# Side-chain chemistry at a minibinder interface with a YCII-related protein

A surface that mixes charged groups, hydrophobic side chains and exposed backbone poses a matching problem: a binder must cover the nonpolar parts while replacing the water it strips from the polar ones. This site, on a YCII-related domain-containing protein from the Rhizobium/Agrobacterium group, presented all three.

Target sequence: MLAIRFALSDPAKADERNALVDEHKAHLRSGHVSILQSGPINDASGVYCGGVVVASVGSMDEMRQFSERDPFVMHGVYSSVSIYEWRPTISNRD

Starting minibinder, 86 residues: SEDEDEDEFEDAGLSPSQRRARLEEGQSDSRRNYRRRKRQYYALLRKIKRNGGASEADKKRLRFLRKMIRRTEDLLKIIKRKLKAL

Predicted complex (target, then binder):
Amino acid sequence: MLAIRFALSDPAKADERNALVDEHKAHLRSGHVSILQSGPINDASGVYCGGVVVASVGSMDEMRQFSERDPFVMHGVYSSVSIYEWRPTISNRD
Amino acid sequence: SEDEDEDEFEDAGLSPSQRRARLEEGQSDSRRNYRRRKRQYYALLRKIKRNGGASEADKKRLRFLRKMIRRTEDLLKIIKRKLKAL
């Protein structure tokens, strides 16, 4: 199954983000879940506001456990995290 | 566009050898981060010893470093299990 995590970064935690970004990237690359795509997101004004991860998982609990171990979650760099099952029905390549 | 499409979609990105290579890369990254945080931790312990005690900033930094070290140890255990399961 596919899962998607939307995360919003706390703008008051920029120093913590900078101190943790290497561990965050290593977490995403660890193979804890099979990540199909990940990257930062910007708000409507084009300002960085968080990140998205799309992963192949055996269960939604696997995705929640992955997210709970993310340094950005553990240290409050992300102020908001939402996790959904993603069921793509239309797919076009860009 | 049923179970076969979903299975093909989930497997389309990586072969077994690609999964191993990705896990080994992640292991290497995590080991590098672990060594970096360990060096910072021991450097801070030496500073505290020289100063005859830990400031409040030192105590906060120690808690941060211990948490990051423990987290990376747990992640390395996960990666090791995933590698064994291939």

The binder met the target with an N-terminal loop and two helices. All structures and binding effects described here came from computational prediction, not laboratory measurement. In each round, a script altered the best design so far, called the incumbent.

## The two binder helices

Round 1 tested R22L in helix 1, where binder Arg22 hydrogen-bonded to the backbone of target Ile35. Predicted binding was about level with the incumbent's, and the change was not kept. Leu22 only grazed target Arg29, but binder Glu25 gained a salt bridge to that residue, perhaps offsetting the lost bond.

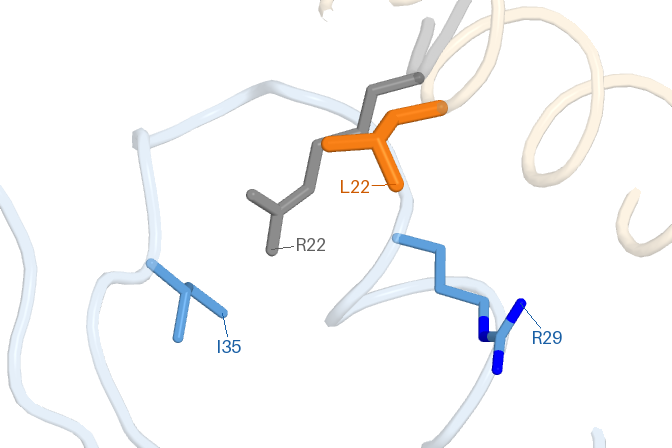
R22L beside target Arg29 and Ile35, with the old side chain gray, the new one orange and target residues blue. Only one of the repeated predictions is pictured each time, with dashes for its possible hydrogen bonds; a bond that most other predictions lack is treated as absent in the text.

Round 2 combined R37M and L75F. In helix 1, Arg37 formed a salt bridge with target Glu23 and a hydrogen bond to the Ala19 backbone; in helix 2, Leu75 rested against target His27 and Ser30. The pair severely compromised predicted affinity. No reliable bound arrangement emerged, so lost charge and added bulk both remained possible causes.

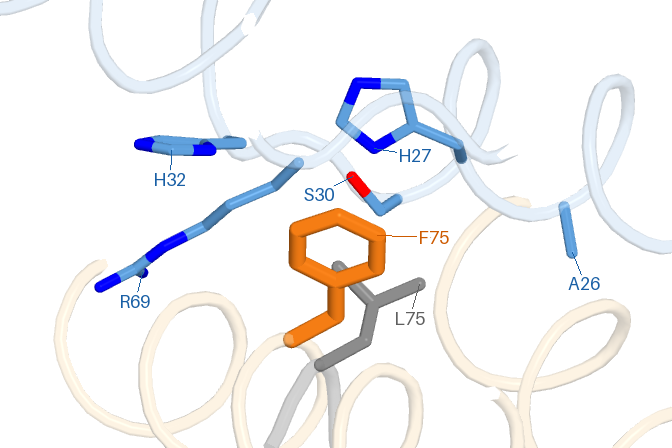
L75F near target Ala26, His27 and Ser30.

Round 3 made R37H alone, replacing the same partner of target Ala19 and Glu23. Binding was expected to be far weaker than the incumbent's. The variant could not be placed with confidence. Histidine, shorter and mostly neutral, probably could not reach the backbone while also pairing with the carboxylate.

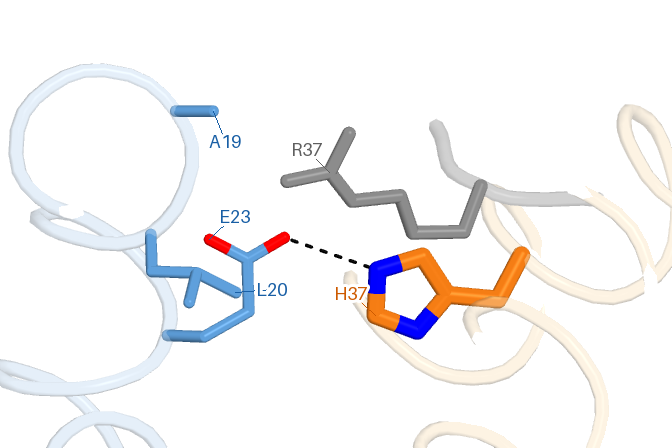
R37H with target Ala19, Leu20 and Glu23.

Round 4 introduced I79T in helix 2, where Ile79 lay against target Ser30. The modelled grip was tighter than before, and the variant became the incumbent. Thr79 hydrogen-bonded to the Ser30 backbone, suggesting that a small hydroxyl-bearing side chain suited this helix end better than a hydrocarbon. Binder Phe9 also gained contact with target Gln37, and binder Glu25 a salt bridge with target Arg29.

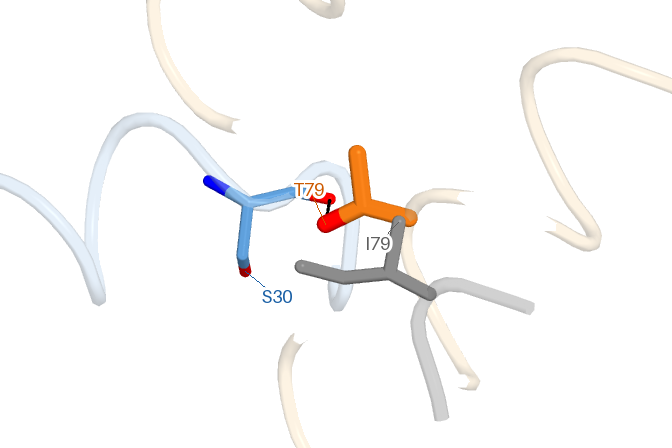
I79T next to target Ser30.

## The N-terminal loop and helix 1

Round 5 paired E6Y in the loop with I78N in helix 2. Glu6 had leaned on target His24, and Ile78 on target His32. The variant was predicted to bind far more loosely, and its position was uncertain. Either a bulky ring in the acidic loop or the loss of nonpolar cover for His32 could have been responsible.

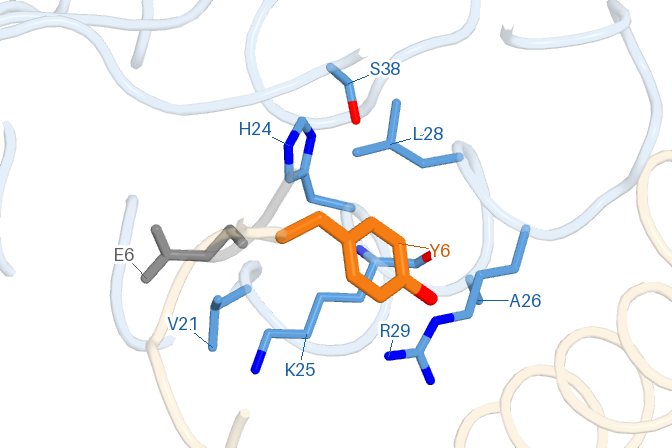
E6Y, laid onto the earlier design's pose, near target His24, Lys25 and Arg29.

Round 6 made E8D. Binder Glu8 formed a salt bridge with target Arg29, while its backbone hydrogen-bonded to target Ser38. The change sharply reduced computed affinity and left no dependable model of the complex. Since aspartate keeps the charge but is a methylene shorter, reach or local backbone preference probably mattered.

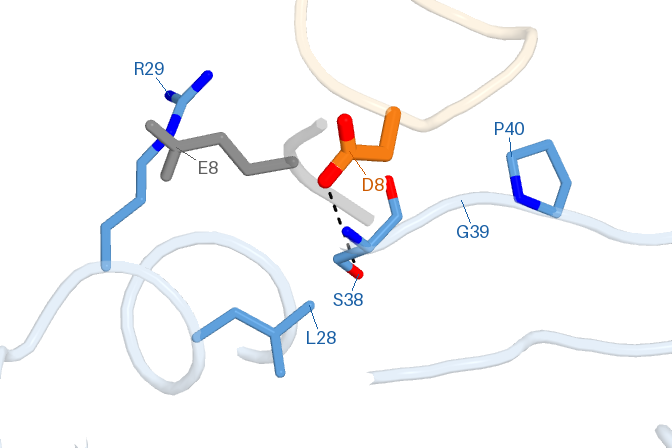
E8D with target Leu28, Arg29 and Ser38.

Round 7 placed L23Y and R37F in helix 1. Leu23 had only skimmed target Arg29, Ser30 and Gly31, whereas Arg37 engaged target Ala19 and Glu23. Expected binding was much weaker, with no trustworthy geometry. Phenylalanine can supply neither of arginine's polar interactions, a plausible explanation, although Tyr23 may have contributed.

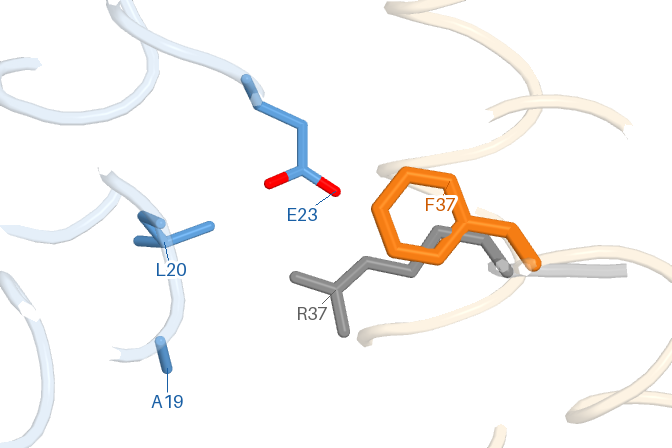
R37F, overlaid on the earlier pose, beside target Ala19, Leu20 and Glu23.

Round 8 combined F9H and R36F. Loop residue Phe9 lay against target Gln37 and Ser38, and Arg36 in helix 1 formed salt bridges with target Asp22 and Glu23. The predicted grip was far looser, and the new contacts could not be established. Losing a positive charge beside the acids may have compounded a more polar ring in the loop.

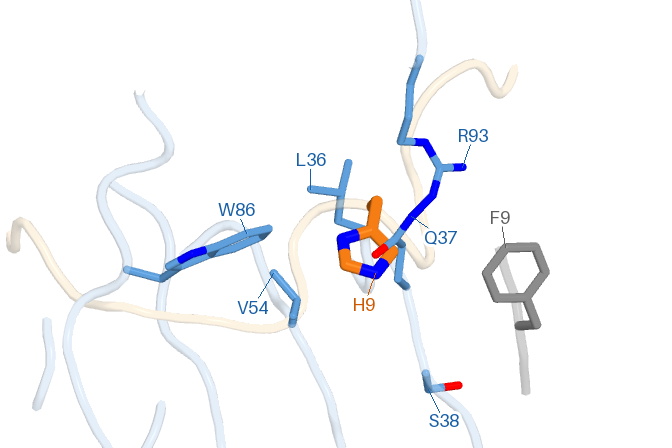
F9H, overlaid on the earlier pose, near target Leu36, Gln37 and Ser38.

## Contacts along the target's helices

Round 9 tested F64I in helix 2, where Phe64 covered target Leu20 and His75. The binder was predicted to hold much more loosely and had no well-defined placement. Isoleucine is also hydrophobic, so the reach and flat face of the ring probably counted; branching near the backbone may also have strained the helix.

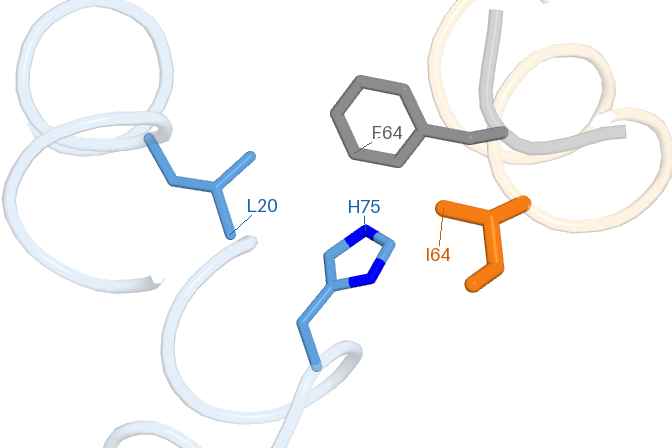
F64I with target Leu20 and His75.

Round 10 changed neighbours in helix 1 through D29N and S30K. Binder Asp29 had a salt bridge with target Arg29, and binder Ser30 lightly touched target Ala26. Together the changes greatly lowered predicted affinity, leaving the pose unresolved. A more positive surface near the target's arginine was a possible cause, but neither change was tested alone.

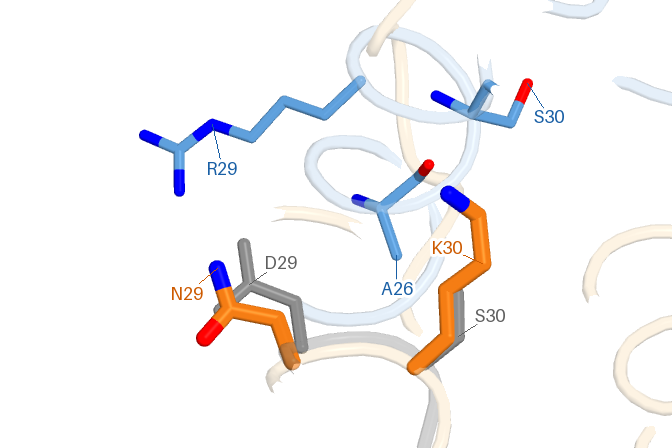
D29N and S30K, overlaid on the earlier pose, near target Ala26, Arg29 and Ser30.

Round 11 made R36Y, replacing the arginine paired with target Asp22 and Glu23. Binding was expected to be weaker than the incumbent's. Tyr36 found no stable contact, and binder Phe9 left target Gln37, although binder Met68 gained packing against target Glu23. A neutral ring apparently could not stand in for a cation over these acids.

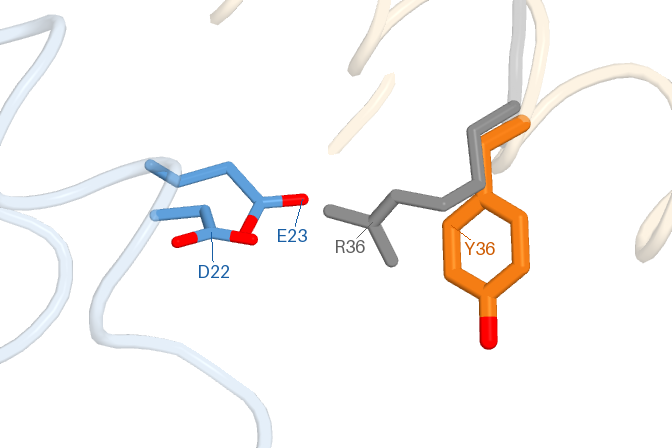
R36Y beside target Asp22 and Glu23.

Round 12 joined E10P to R71K. Loop residue Glu10 brushed target Ile35, Leu36 and Gln37; Arg71 in helix 2 hydrogen-bonded to the target's Glu23 backbone and lay against Pro71 and Met74. The modelled grip was looser than before.

Pro10 only brushed target Leu36. Lys71 hydrogen-bonded to target His27 and the Arg69 backbone and packed against His27 and Pro71, but no longer against Met74. Binder Glu25 lost its salt bridge, while binder Asp11, Met68 and Leu75 gained contacts with target Ser34, Glu23 and Ala26, respectively. These mixed shifts did not clearly explain the result.

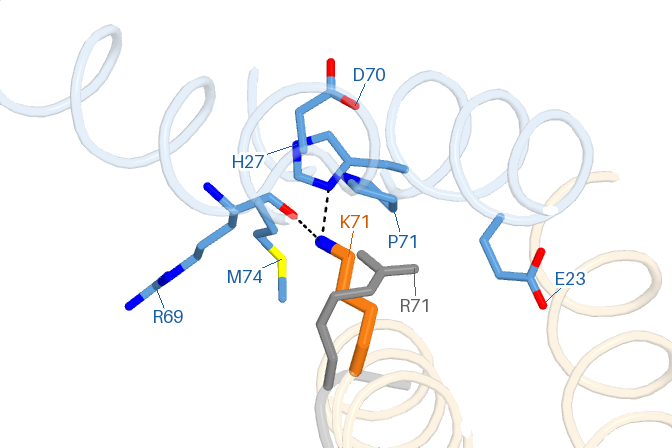
R71K among target Glu23, His27, Arg69, Pro71 and Met74.

## The acidic loop and the helical faces

Round 13 combined E6Q and L75Y, at binder positions that contacted target His24 and the His27 and Ser30 pair, respectively. Predicted binding was far looser, with no credible bound arrangement. As in round 2, an aromatic ring at position 75 may have been too large, but on both occasions a second change obscured the cause.

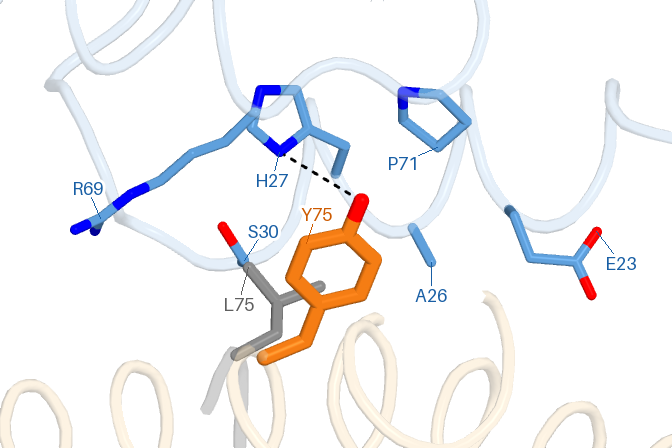
L75Y near target Ala26, His27 and Ser30.

Round 14 brought E8D and R37F together, altering the loop's link to target Arg29 and Ser38 and helix 1's link to target Ala19 and Glu23. The combination heavily compromised computed affinity, and its contacts were indeterminate. E8D alone had already done comparable damage, so the share due to Phe37 was unknown.

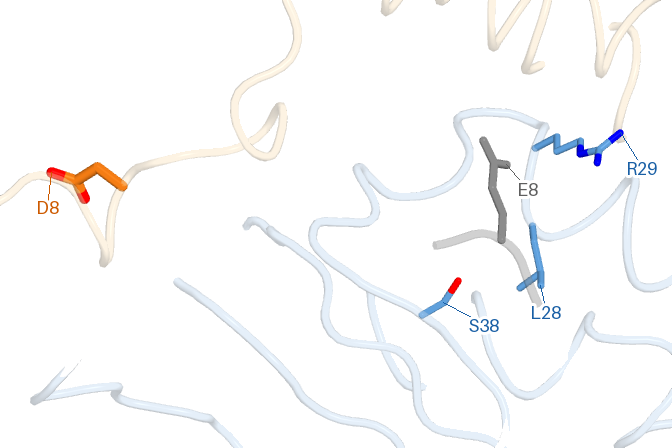
E8D, overlaid on the earlier pose, with target Leu28, Arg29 and Ser38.

Round 15 tested D7T with R37K. Binder Asp7 made glancing contact with target Ser38, Gly39 and Pro40, while Arg37 held target Ala19 and Glu23. Binding was expected to be far weaker, and the binder could not be located reliably. Lysine retains the charge but lacks arginine's broad hydrogen-bonding group, which may have mattered, though Thr7 could not be excluded as the cause.

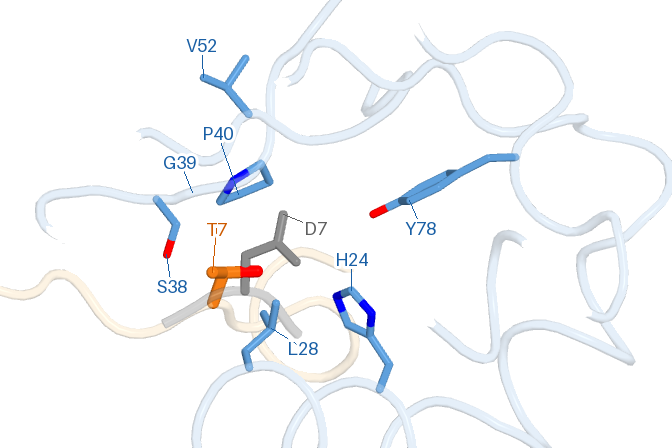
D7T beside target Ser38, Gly39 and Pro40.

Round 16 made T79R, replacing the threonine bonded to the backbone of target Ser30. The predicted grip was far looser, with no convincing pose. Arginine can donate hydrogen bonds too, but it was probably too long, or too positive near target Arg29, for a position that had accommodated isoleucine and threonine.

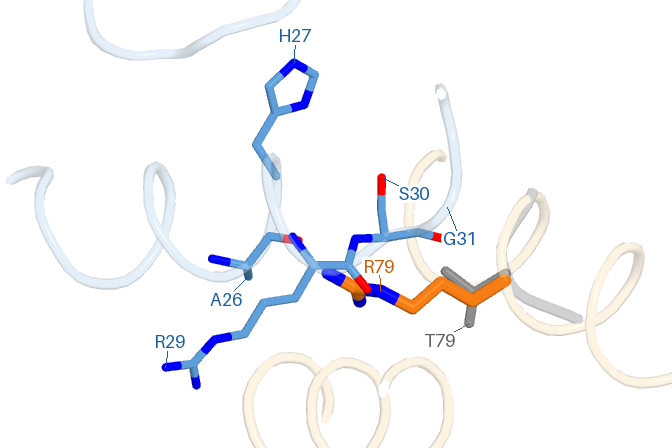
T79R, overlaid on the earlier pose, near target Arg29, Ser30 and Gly31.

Round 17 paired D5S with F64H. Loop residue Asp5 scarcely reached target Lys25, and Phe64 sat against target Leu20 and His75. The variant was predicted to bind much more loosely, and its geometry remained uncertain. Taken with round 9, this suggested that position 64 needed a large nonpolar ring, although the loop's lost charge may also have counted.

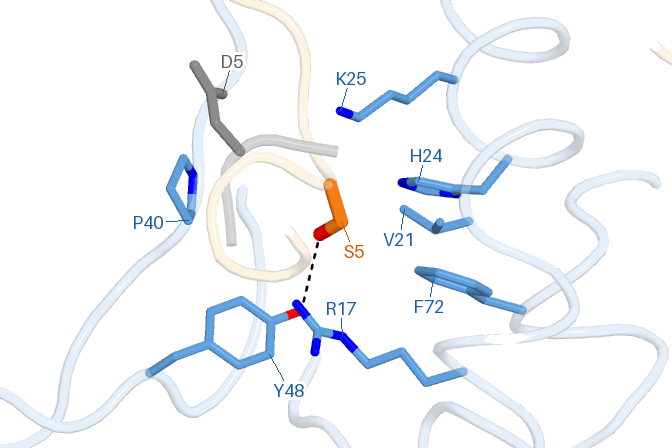
D5S near target Val21, His24 and Lys25.

## The target's strand edge and helical surface

Round 18 combined D11L and R71Y. Loop residue Asp11 formed a salt bridge with target Arg93, while binder Arg71 contacted the target's Glu23 backbone, Pro71 and Met74. The pair greatly boosted predicted affinity, and both changes joined Thr79 in the incumbent.

Tyr71 packed among target Glu23, Arg69, Pro71 and Met74 and hydrogen-bonded to His27 and the Arg69 backbone. Leu11 only grazed target Leu36. Binder Met68 and Leu75 gained packing against target Glu23 and Ala26, respectively, while binder Lys67 lost target Met74. Lysine had made the same hydrogen bonds in round 12, so the ring's broader packing was a plausible advantage, but its effect could not be separated from that of D11L.

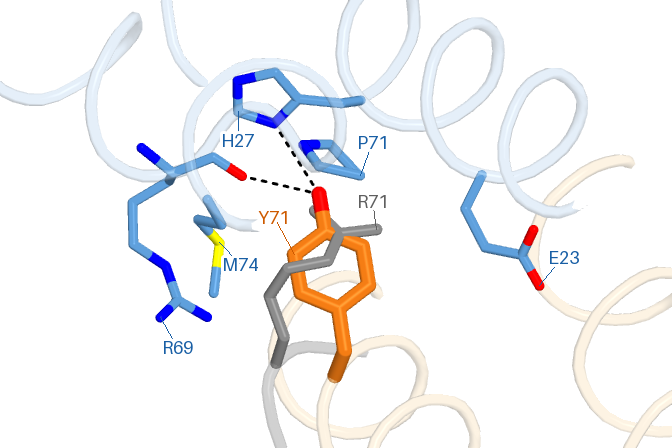
R71Y among target Glu23, His27, Arg69, Pro71 and Met74.

Round 19 tested E10T and D29Q. In this incumbent, Glu10 made only marginal contact with target Arg93, and Asp29 formed its salt bridge with target Arg29. Binding was expected to be stronger, and both changes were kept.

The backbone of Thr10 hydrogen-bonded to the target backbone at Ile35 and Leu36, and Gln29 lay against target Ala26. Threonine favors extended conformations and may have helped the loop align with the strand, though neither change was isolated. The Asp29 salt bridge was dispensable here, so its loss alone might not explain round 10.

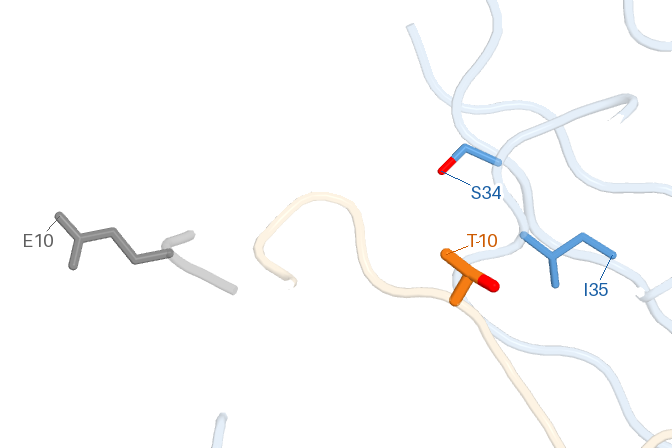
E10T, with the old binder laid onto the new pose, beside target Ser34 and Ile35.

## The assembled interface

The best design overall came from round 19. It carried E10T, D11L, D29Q, R71Y and I79T and was predicted to bind far better than the starting design, with a confidently modelled interface.

Final sequence: SEDEDEDEFTLAGLSPSQRRARLEEGQSQSRRNYRRRKRQYYALLRKIKRNGGASEADKKRLRFLRKMIRYTEDLLKITKRKLKAL

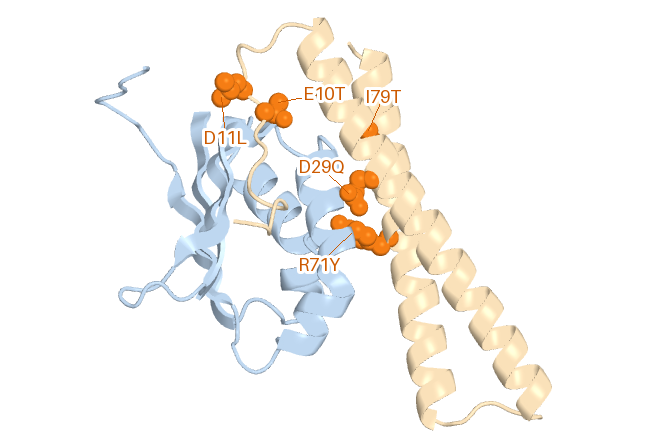
The whole final complex, with the target pale blue, the binder pale orange and side chains that differ from the start shown as orange spheres.

On binder helix 1, the predictions favored arginines at positions 36 and 37, facing target Asp22 and Glu23, with Arg37 also reaching the Ala19 backbone. On helix 2, they favored phenylalanine at 64 against target Leu20 and a small hydrogen-bond donor at 79 beside the target's Ser30 backbone. The best combination also placed tyrosine at 71 among target His27, Arg69, Pro71 and Met74, flanked by the binder's nonpolar Met68 and Leu75. In the loop, it kept the full reach of Glu8 toward target Arg29 and paired the Thr10 backbone with the target strand.

The predictions argued against shortening Glu8, putting tyrosine at 36 or histidine at 37, trading Phe64 for a branched aliphatic residue, or placing a long cation at 79. Aromatic residues at 75 and lysine at 37 were also disfavored, though only in paired changes. Preserving charge or hydrophobicity was not enough at this site: the favored side chains also had the length and shape to meet their partners.